Researcher: The starting design is an antibody Fv against prophage integrase IntA from Thiothrix winogradskyi.

Target: MSLTDVQVRNVKPKDKDYKLSDGKGLFLLVKMNDSKLWRFNYHFQKKEKSLSVGAYSEVSLKMARQKRDEARRLLDEGKDPSLEKRLKKQLNARGRSQLS

Starting design: VH: QVQLVQSGAEVKKPGSSVKVSCKASGGTFGINEISWVRQAPGQGLEWMGWIEIPVGKPNYAQKFQGRVIITADESSNTAYMELNSLKSEDTAVYYCAKYTEDFTFDGDEVSYTLSVIWGQGTMVTVSS VL: DIVLTQTPLSLPVSLGDQASISCRSSQSFDPYSFDSYLHWYLQKPGQSPKLLIYKASKRESGVPDRFSGSGSGTDFTLKISRVEAEDLGVYFCSQRDWDDKYTFGAGTKLELK

In silico complex, binder last:
């Protein structure tokens, strides 16, 4: 079931880390220290993987959904979103704008 | 070890409501999903809905939307399922089940496990 | 709604037989998310259901290795390599869809010939 902005804003930390699911692999990880981190859990080549999407509130629910959908499009292309993120970061660090 | 203890059997008239409780014993609900599943005599399992702890956000099966209310009280470690406008076909054993998902993250890899614990069931009989 | 079709509905066996139970989903589950994978439960007579297999193929703790699950897409199978008396009962498959709703199959009764 989809989250709402109100739910995301108002969640409180508990005695351990916990997740709140938005669907299609996206969830908010609520840390004991009150950090709220968007993550996308997915399956790739028989491995269970997780993409770090960003921290709430810098990354809004809407932005997190957009990033989740982008990651799923990469999966449709047979690409690992975590690897693609690392490759893009490496290319940008070398001063080359990356390709299409 | 946590156990789920449900309220006792009930006999109801058509048109009335029933509220079944599900209490965690030997621990707490923690951070879990509590599902409600029913089973009519001699029939299979039918999922009714669940509630996400601690947020208290319910999700209902379409068949029960508008008739079922699922709630939880974290302070008492008790979840509730209320079914309104009862009919004879609602005669069933009603179960609660605690779904515990655990994730461990290591970079871009994750380890996932699922554990499910069921209550003993509550017989609800609807007859005139 | 997803419909899960189990076959057979009744499976008579002798102890020591191999048993195979099929579950077919009316819709393909999400190939990327492990939240929408198929699960298997056993309900022994007079008892509540118990989880056996989650994510199509993973055994829950304490489940003997004679139980194995397989499948992907719409077709899933539970196998018992050597049926024991404690394995008798009704087996249900269950799937979580994209809206986080669950569905159960109608059940397969594993019983002695």
């Amino acid at each position: 079931m989809s989250l709402t902005d109100v739910q995301v804003r108002n969640v409180k930390p508990k005695d351990k880390d916990y997740k709140l699911s938005d669907g299609k692999g996206l969830f908010l990880l609520v840390k004991m220290n009150d950090s709220k981190l968007w993550r996308f859990n997915y399956h790739f080549q028989k491995k269970e993987k997780s993409l770090s999407v960003g921290a709430y509130s810098e990354v809004s629910l809407k932005m997190a959904r957009q990033k989740r959908d982008e990651a799923r499009r990469l999966l449709d292309e047979g690409k690992d979103p975590s690897l693609e993120k690392r490759l893009k970061k490496q290319l940008n660090a070398r001063g080359r704008s990356q390709l299409s | 070890q946590v156990q789920l203890v449900q309220s006792g059997a009930e006999v109801k008239k058509p048109g009335s409501s029933v509220k079944v409780s599900c209490k965690a014993s030997g621990g707490t609900f923690g951070i879990n999903e509590i599902s409600w599943v029913r089973q009519a005599p001699g029939q299979g399992l039918e999922w009714m809905g669940w509630i996400e702890i601690p947020v208290g956000k319910p999700n209902y099966a379409q068949k029960f939307q508008g008739r079922v209310i699922i709630t939880a009280d974290e302070s008492s470690n008790t979840a509730y399922m209320e079914l309104n406008s009862l009919k004879s076909e609602d005669t069933a054993v009603y179960y609660c089940a605690k779904y515990t998902e655990d994730f461990t993250f290591d970079g871009d890899e994750v380890s996932y496990t699922l554990s499910v614990i069921w209550g003993q069931g509550t017989m609800v009989t609807v007859s005139s | 709604d997803i419909v899960l079709t189990q076959t057979p509905l009744s499976l008579p066996v002798s102890l020591g037989d191999q048993a195979s139970i099929s579950c077919r989903s009316s819709q393909s589950f999400d190939p990327y998310s492990f939240d929408s994978y198929l699960h298997w439960y056993l309900q022994k007579p007079g008892q509540s259901p118990k989880l056996l297999i989650y994510k199509a193929s993973k055994r829950e703790s304490g489940v003997p290795d004679r139980f194995s699950g397989s499948g992907s897409g719409t077709d899933f199978t539970l196998k018992i390599s050597r049926v024991e008396a404690e394995d008798l009962g009704v087996y249900f498959c269950s799937q979580r869809d994209w809206d986080d709703k669950y569905t159960f199959g109608a059940g397969t009764k594993l019983e002695l010939k």

Numbering runs sequentially along each chain. How does the antibody sit?

Modeller: All structures and outcomes here come from computation, not measurement. The third heavy-chain loop lays F105 against target F27, L29, R39 and S50, while its D108 and V110 pair with the backbone of a target strand. The other heavy-chain loops cover target Y18 and L20, and the first light-chain loop reaches target H43 and the helix bearing R72.

Researcher: That is our template. Take heavy-chain D to Y at position 108 and light-chain Y to W at position 32. The aspartate forms salt bridges with target K49 and R86; the tyrosine touches target H43, L75 and D76.

Modeller: The predicted effect is negative. Tryptophan keeps those partners, but heavy-chain Y108 loses both salt bridges, the likelier cause.

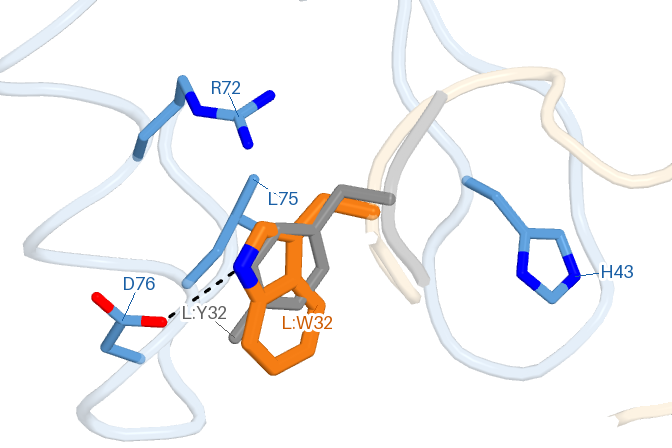
Light-chain Y to W at position 32 beside target H43, L75 and D76, with the old side chain gray, the new orange and target residues blue. In every panel, a dashed line is a polar contact in that particular model; some don't hold up in repeat predictions, and the text doesn't count them.

Researcher: What about light-chain Y to N at position 32 and F to Y at position 34? That phenylalanine rests against target N41, Y42 and E48.

Modeller: The prediction is essentially unchanged, so the template stays. Asparagine retains only target L75 and the new tyrosine only N41, suggesting the lost contacts are dispensable.

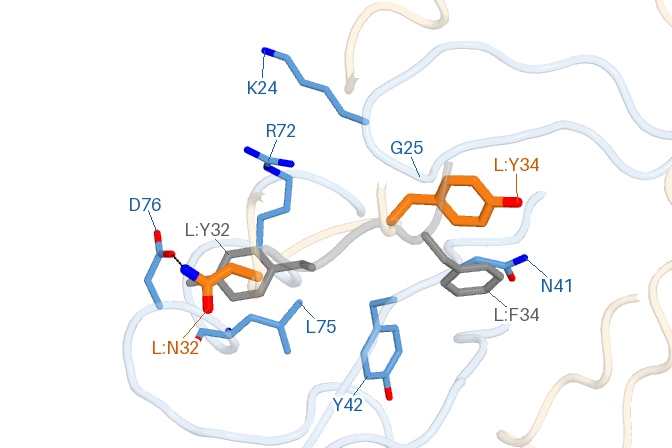
Light-chain Y to N at position 32 and F to Y at position 34, near target N41 and L75.

Researcher: And light-chain F to P at position 34, with heavy-chain I to R at position 31, where isoleucine touches target K14, K16 and Y18?

Modeller: That variant is a poorer predicted binder. Both positions keep their partners, and arginine adds a salt bridge to target D15, so the contacts leave the decline unexplained.

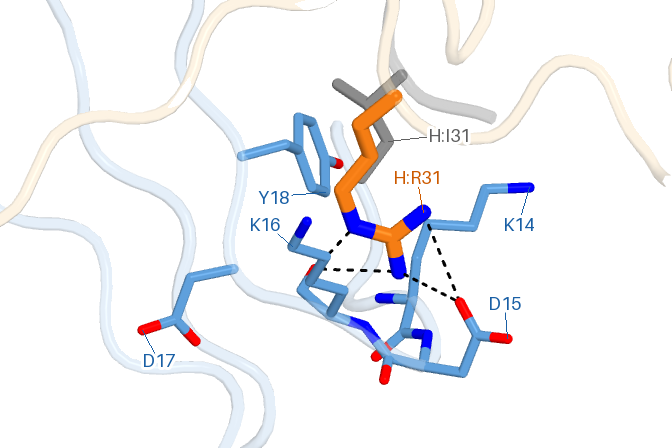
Heavy-chain I to R at position 31, beside target K14, D15, K16 and Y18.

Researcher: Consider heavy-chain E to F at position 52, plus light-chain F to L at position 34 and D to G at position 97. The glutamate grazes target K19, L20 and S21; the aspartate has no stable partner.

Modeller: The calculation favors this variant, which becomes the template. Heavy-chain F52 settles against target Y18 and L20, while neither light-chain position holds a lasting contact. Covering that hydrophobic patch plausibly helps, though no swap is isolated.

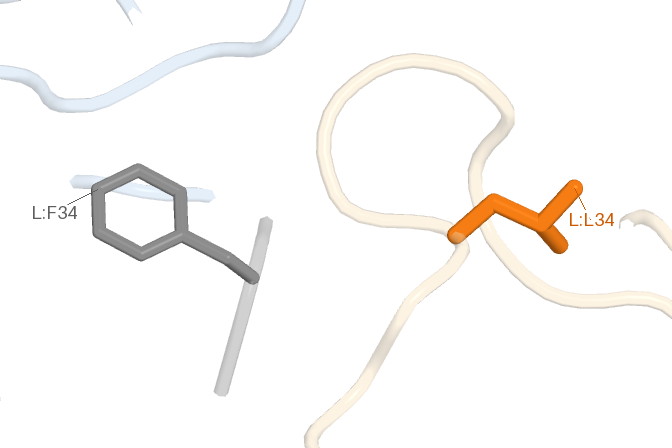
Light-chain F to L at position 34, with the old binder overlaid on the new pose and no target residue close enough to draw.

Researcher: What of heavy-chain F to L at position 52 and D to S at position 108, with light-chain D to A at position 100, which contacts target M1?

Modeller: Together they are predicted to destabilize the complex. Leucine loses the packing against target Y18, serine keeps only the backbone pairing, and alanine scarcely reaches target M1. Any of these losses could matter.

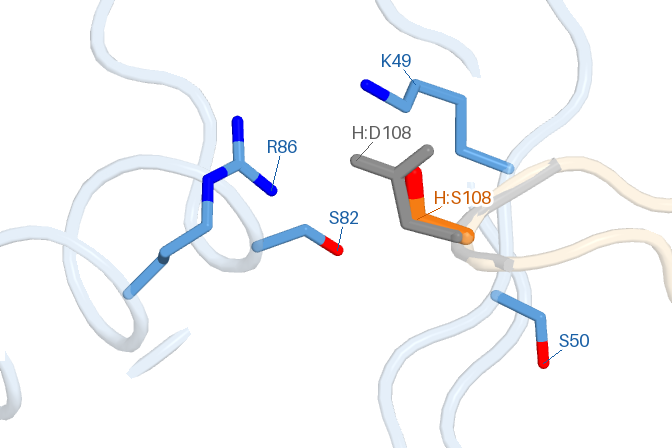
Heavy-chain D to S at position 108, near target K49, S50 and R86.

Researcher: Suppose the swaps are heavy-chain D to L at position 108, the salt-bridging site, and light-chain Y to F at position 32, where tyrosine hydrogen-bonds to target D76.

Modeller: The pair is disfavored by the calculation. Phenylalanine still lies along the target helix, without its hydrogen bonds to D76. Leucine cannot pair with target K49 and R86, probably the greater cost.

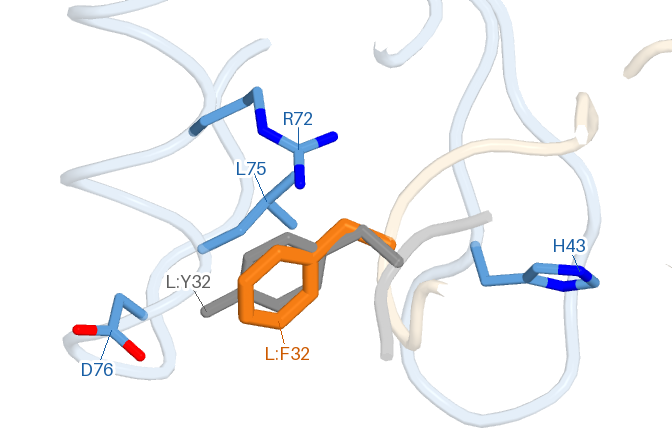
Light-chain Y to F at position 32, beside target R72, L75 and D76.

Researcher: How about heavy-chain D to H at position 108, with light-chain Y to F at position 37 and K to F at position 58? In this template, that tyrosine has no settled contact and the lysine skims target E48.

Modeller: This is a poorer predicted binder. Neither phenylalanine engages much. Histidine hydrogen-bonds to target R86, but that seems an inadequate substitute for a negative charge.

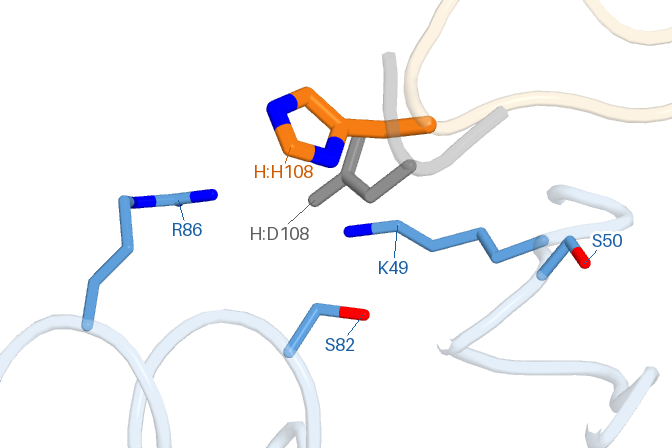
Heavy-chain D to H at position 108, near target K49, S50 and R86.

Researcher: Take heavy-chain N to D at position 32 and P to T at position 58. The asparagine has no regular partner, and the proline brushes target M1.

Modeller: The predicted effect is positive, and both swaps enter the template. Neither new residue holds onto the target, although heavy-chain K57 regains packing against target M1. The benefit may be indirect, through loop shape or overall charge.

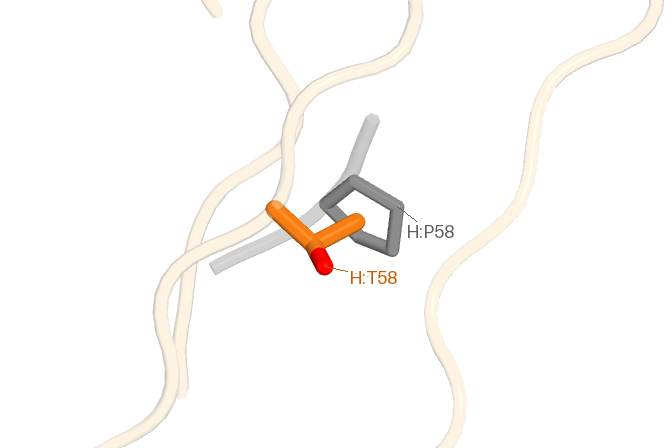
Heavy-chain P to T at position 58, with no target residue near enough to show.

Researcher: And heavy-chain I to T at position 31 with Y to S at position 112? The isoleucine still meets target K14, K16 and Y18; the tyrosine just reaches target E48.

Modeller: This variant is a better predicted binder and becomes the template. Both positions keep their contacts, while heavy-chain F103 gains target D17 and light-chain D35 loses a salt bridge to target K19. Small, polar threonine may suit its lysine neighbors, but the contacts offer no clear explanation.

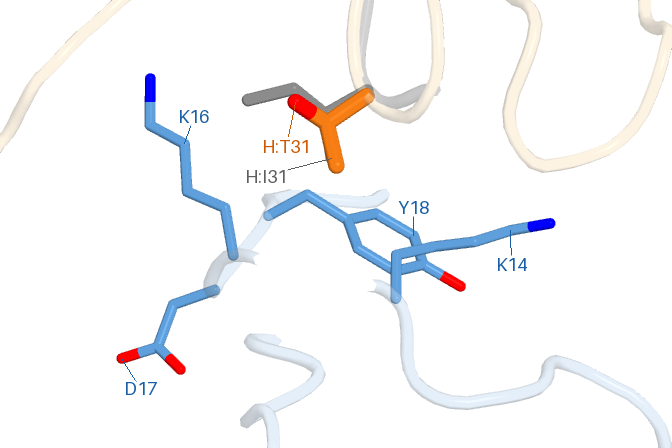
Heavy-chain I to T at position 31, beside target K14, K16 and Y18.

Researcher: What happens with heavy-chain P to R at position 54 and light-chain D to S at position 35? Proline rests on target Y18, and aspartate now only grazes target K19.

Modeller: The predicted effect is strongly negative. Arginine still touches target Y18 but brings positive charge beside K14, and serine makes no lasting contact. Repulsion and the loss of proline's rigidity may both contribute.

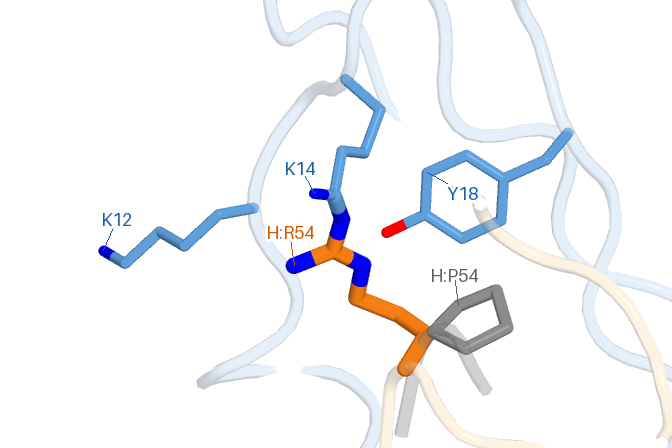
Heavy-chain P to R at position 54, near target K12, K14 and Y18.

Researcher: At that same proline, consider heavy-chain P to L at position 54, with light-chain D to E at position 100, now only brushing target M1.

Modeller: The calculation disfavors it. Leucine contacts target K14 and Y18, and glutamate hydrogen-bonds to the target's M1 backbone, but heavy-chain T31 loses target K16. Both proline replacements fit the idea that its ring shapes the loop, though neither comes alone.

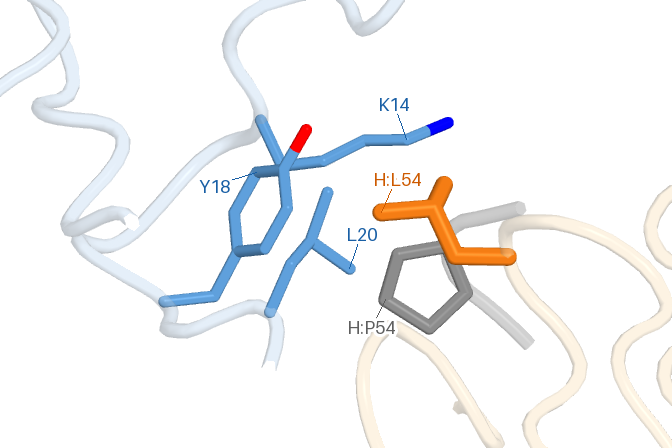
Heavy-chain P to L at position 54, near target K14, Y18 and L20.

Researcher: What about light-chain L to I at position 34 and Y to K at position 37? Leucine now lies against target N41, Y42, H43 and E48, and tyrosine hydrogen-bonds to H43.

Modeller: The predicted effect is about neutral, and the template stays. Isoleucine covers the same patch, while lysine gives up target H43, so that bond appears to matter little.

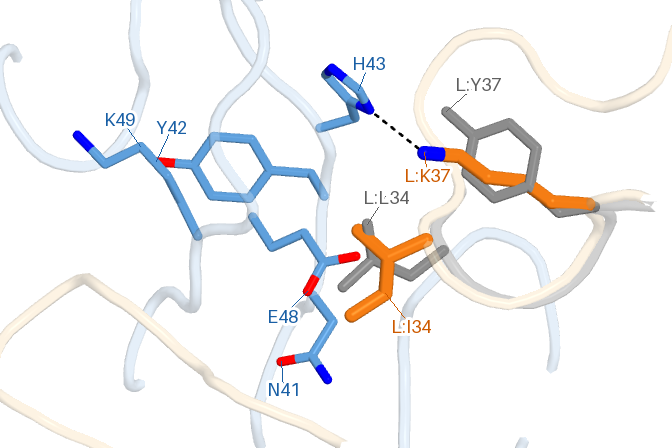
Light-chain L to I at position 34 and Y to K at position 37, near target N41, H43 and E48.

Researcher: Take heavy-chain D to E at position 102 and F to L at position 103. Aspartate pairs with target K16; phenylalanine covers target D17, Y18, K19 and L29.

Modeller: The calculation rates it about level, so neither swap is kept. Glutamate preserves the salt bridge, leucine shifts to target F27, and light-chain D35 pairs with target K19 again. Gains may offset losses.

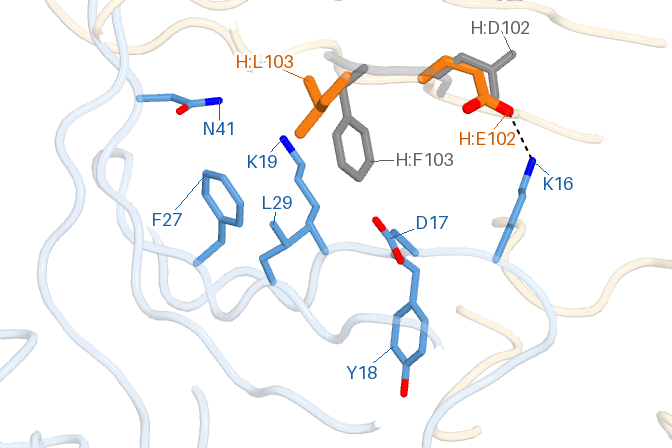
Heavy-chain D to E at position 102 and F to L at position 103, near target K16, K19 and F27.

Researcher: And heavy-chain G to K at position 30, F to L at position 52 and D to K at position 108? Glycine skims target K14, phenylalanine covers Y18 and L20, and aspartate bridges K49 and R86.

Modeller: This is a far poorer predicted binder, with no reliable pose from which to read contacts. Lysine facing target K49 and R86 would plausibly turn attraction into repulsion, though the other swaps may add to the damage.

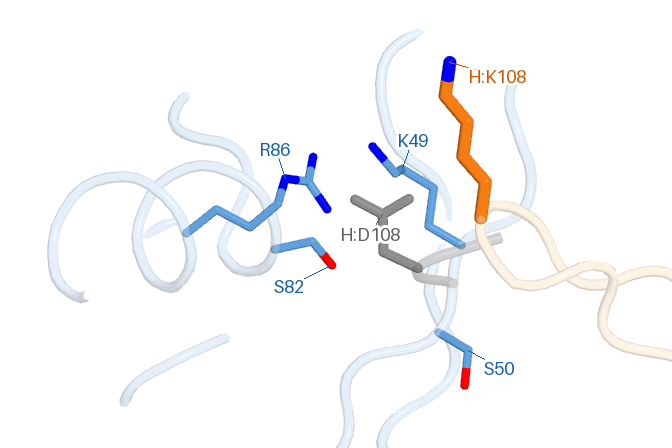
Heavy-chain D to K at position 108, with target K49, S50 and R86.

Researcher: How do heavy-chain T to G at position 31 and light-chain D to E at position 35 fare? Threonine touches target K14, K16 and Y18; aspartate hardly reaches target K19.

Modeller: They are predicted to destabilize the complex. Glutamate gains a salt bridge to target K19 and a hydrogen bond to S21, but glycine surrenders most of threonine's packing, and heavy-chain F103 loses target D17. Those losses seem to outweigh the new bonds.

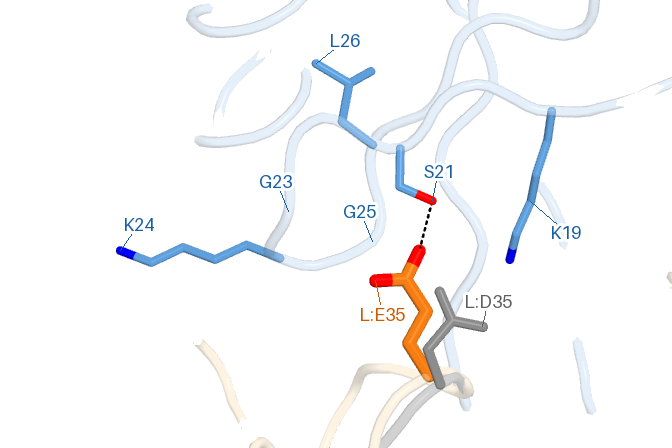
Light-chain D to E at position 35, near target K19 and S21.

Researcher: Consider heavy-chain F to Q at position 105 and light-chain D to Q at position 30. The ring lies on target F27, L29, R39 and S50; the aspartate pairs with target R72.

Modeller: The variant is strongly disfavored by the calculation. Heavy-chain Q105 only hydrogen-bonds to target R39, and light-chain Q30 has no stable partner. Losing hydrophobic packing and a salt bridge probably explains it, in unknown shares.

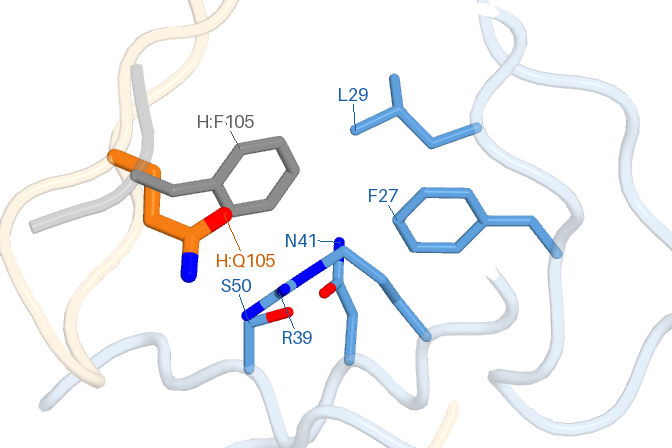
Heavy-chain F to Q at position 105, beside target F27, L29, R39 and S50.

Researcher: Which design comes out best overall?

Modeller: The template carrying heavy-chain T31, D32, F52, T58 and S112 with light-chain L34 and G97. It is a far better predicted binder than the start, with a confidently modelled interface.

Its sequence: VH: QVQLVQSGAEVKKPGSSVKVSCKASGGTFGTDEISWVRQAPGQGLEWMGWIFIPVGKTNYAQKFQGRVIITADESSNTAYMELNSLKSEDTAVYYCAKYTEDFTFDGDEVSSTLSVIWGQGTMVTVSS VL: DIVLTQTPLSLPVSLGDQASISCRSSQSFDPYSLDSYLHWYLQKPGQSPKLLIYKASKRESGVPDRFSGSGSGTDFTLKISRVEAEDLGVYFCSQRGWDDKYTFGAGTKLELK

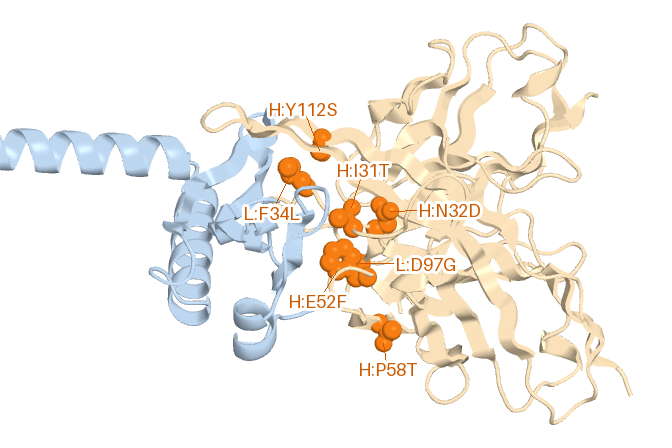
The whole final complex, with the target pale blue, the binder pale orange and side chains that differ from the start as orange spheres.

Researcher: So what does this target want from a binder?

Modeller: Since the swaps come in groups, each preference is an inference. The predictions most consistently favor aspartate at heavy-chain position 108, facing target K49 and R86, alongside backbone pairing with the target's E48 to S50 strand. They favor aromatic rings at heavy-chain position 52, over target Y18 and L20, and position 105, over target F27 and L29. Threonine at heavy-chain position 31, proline at heavy-chain position 54 and an acid at light-chain position 30 also look worth keeping.

Light-chain positions 32, 34 and 37 and heavy-chain positions 102 and 103 tolerate some change. The predictions argue against placing positive charge near target K14, K49 or R86, and against trading established packing for extra polar bonds.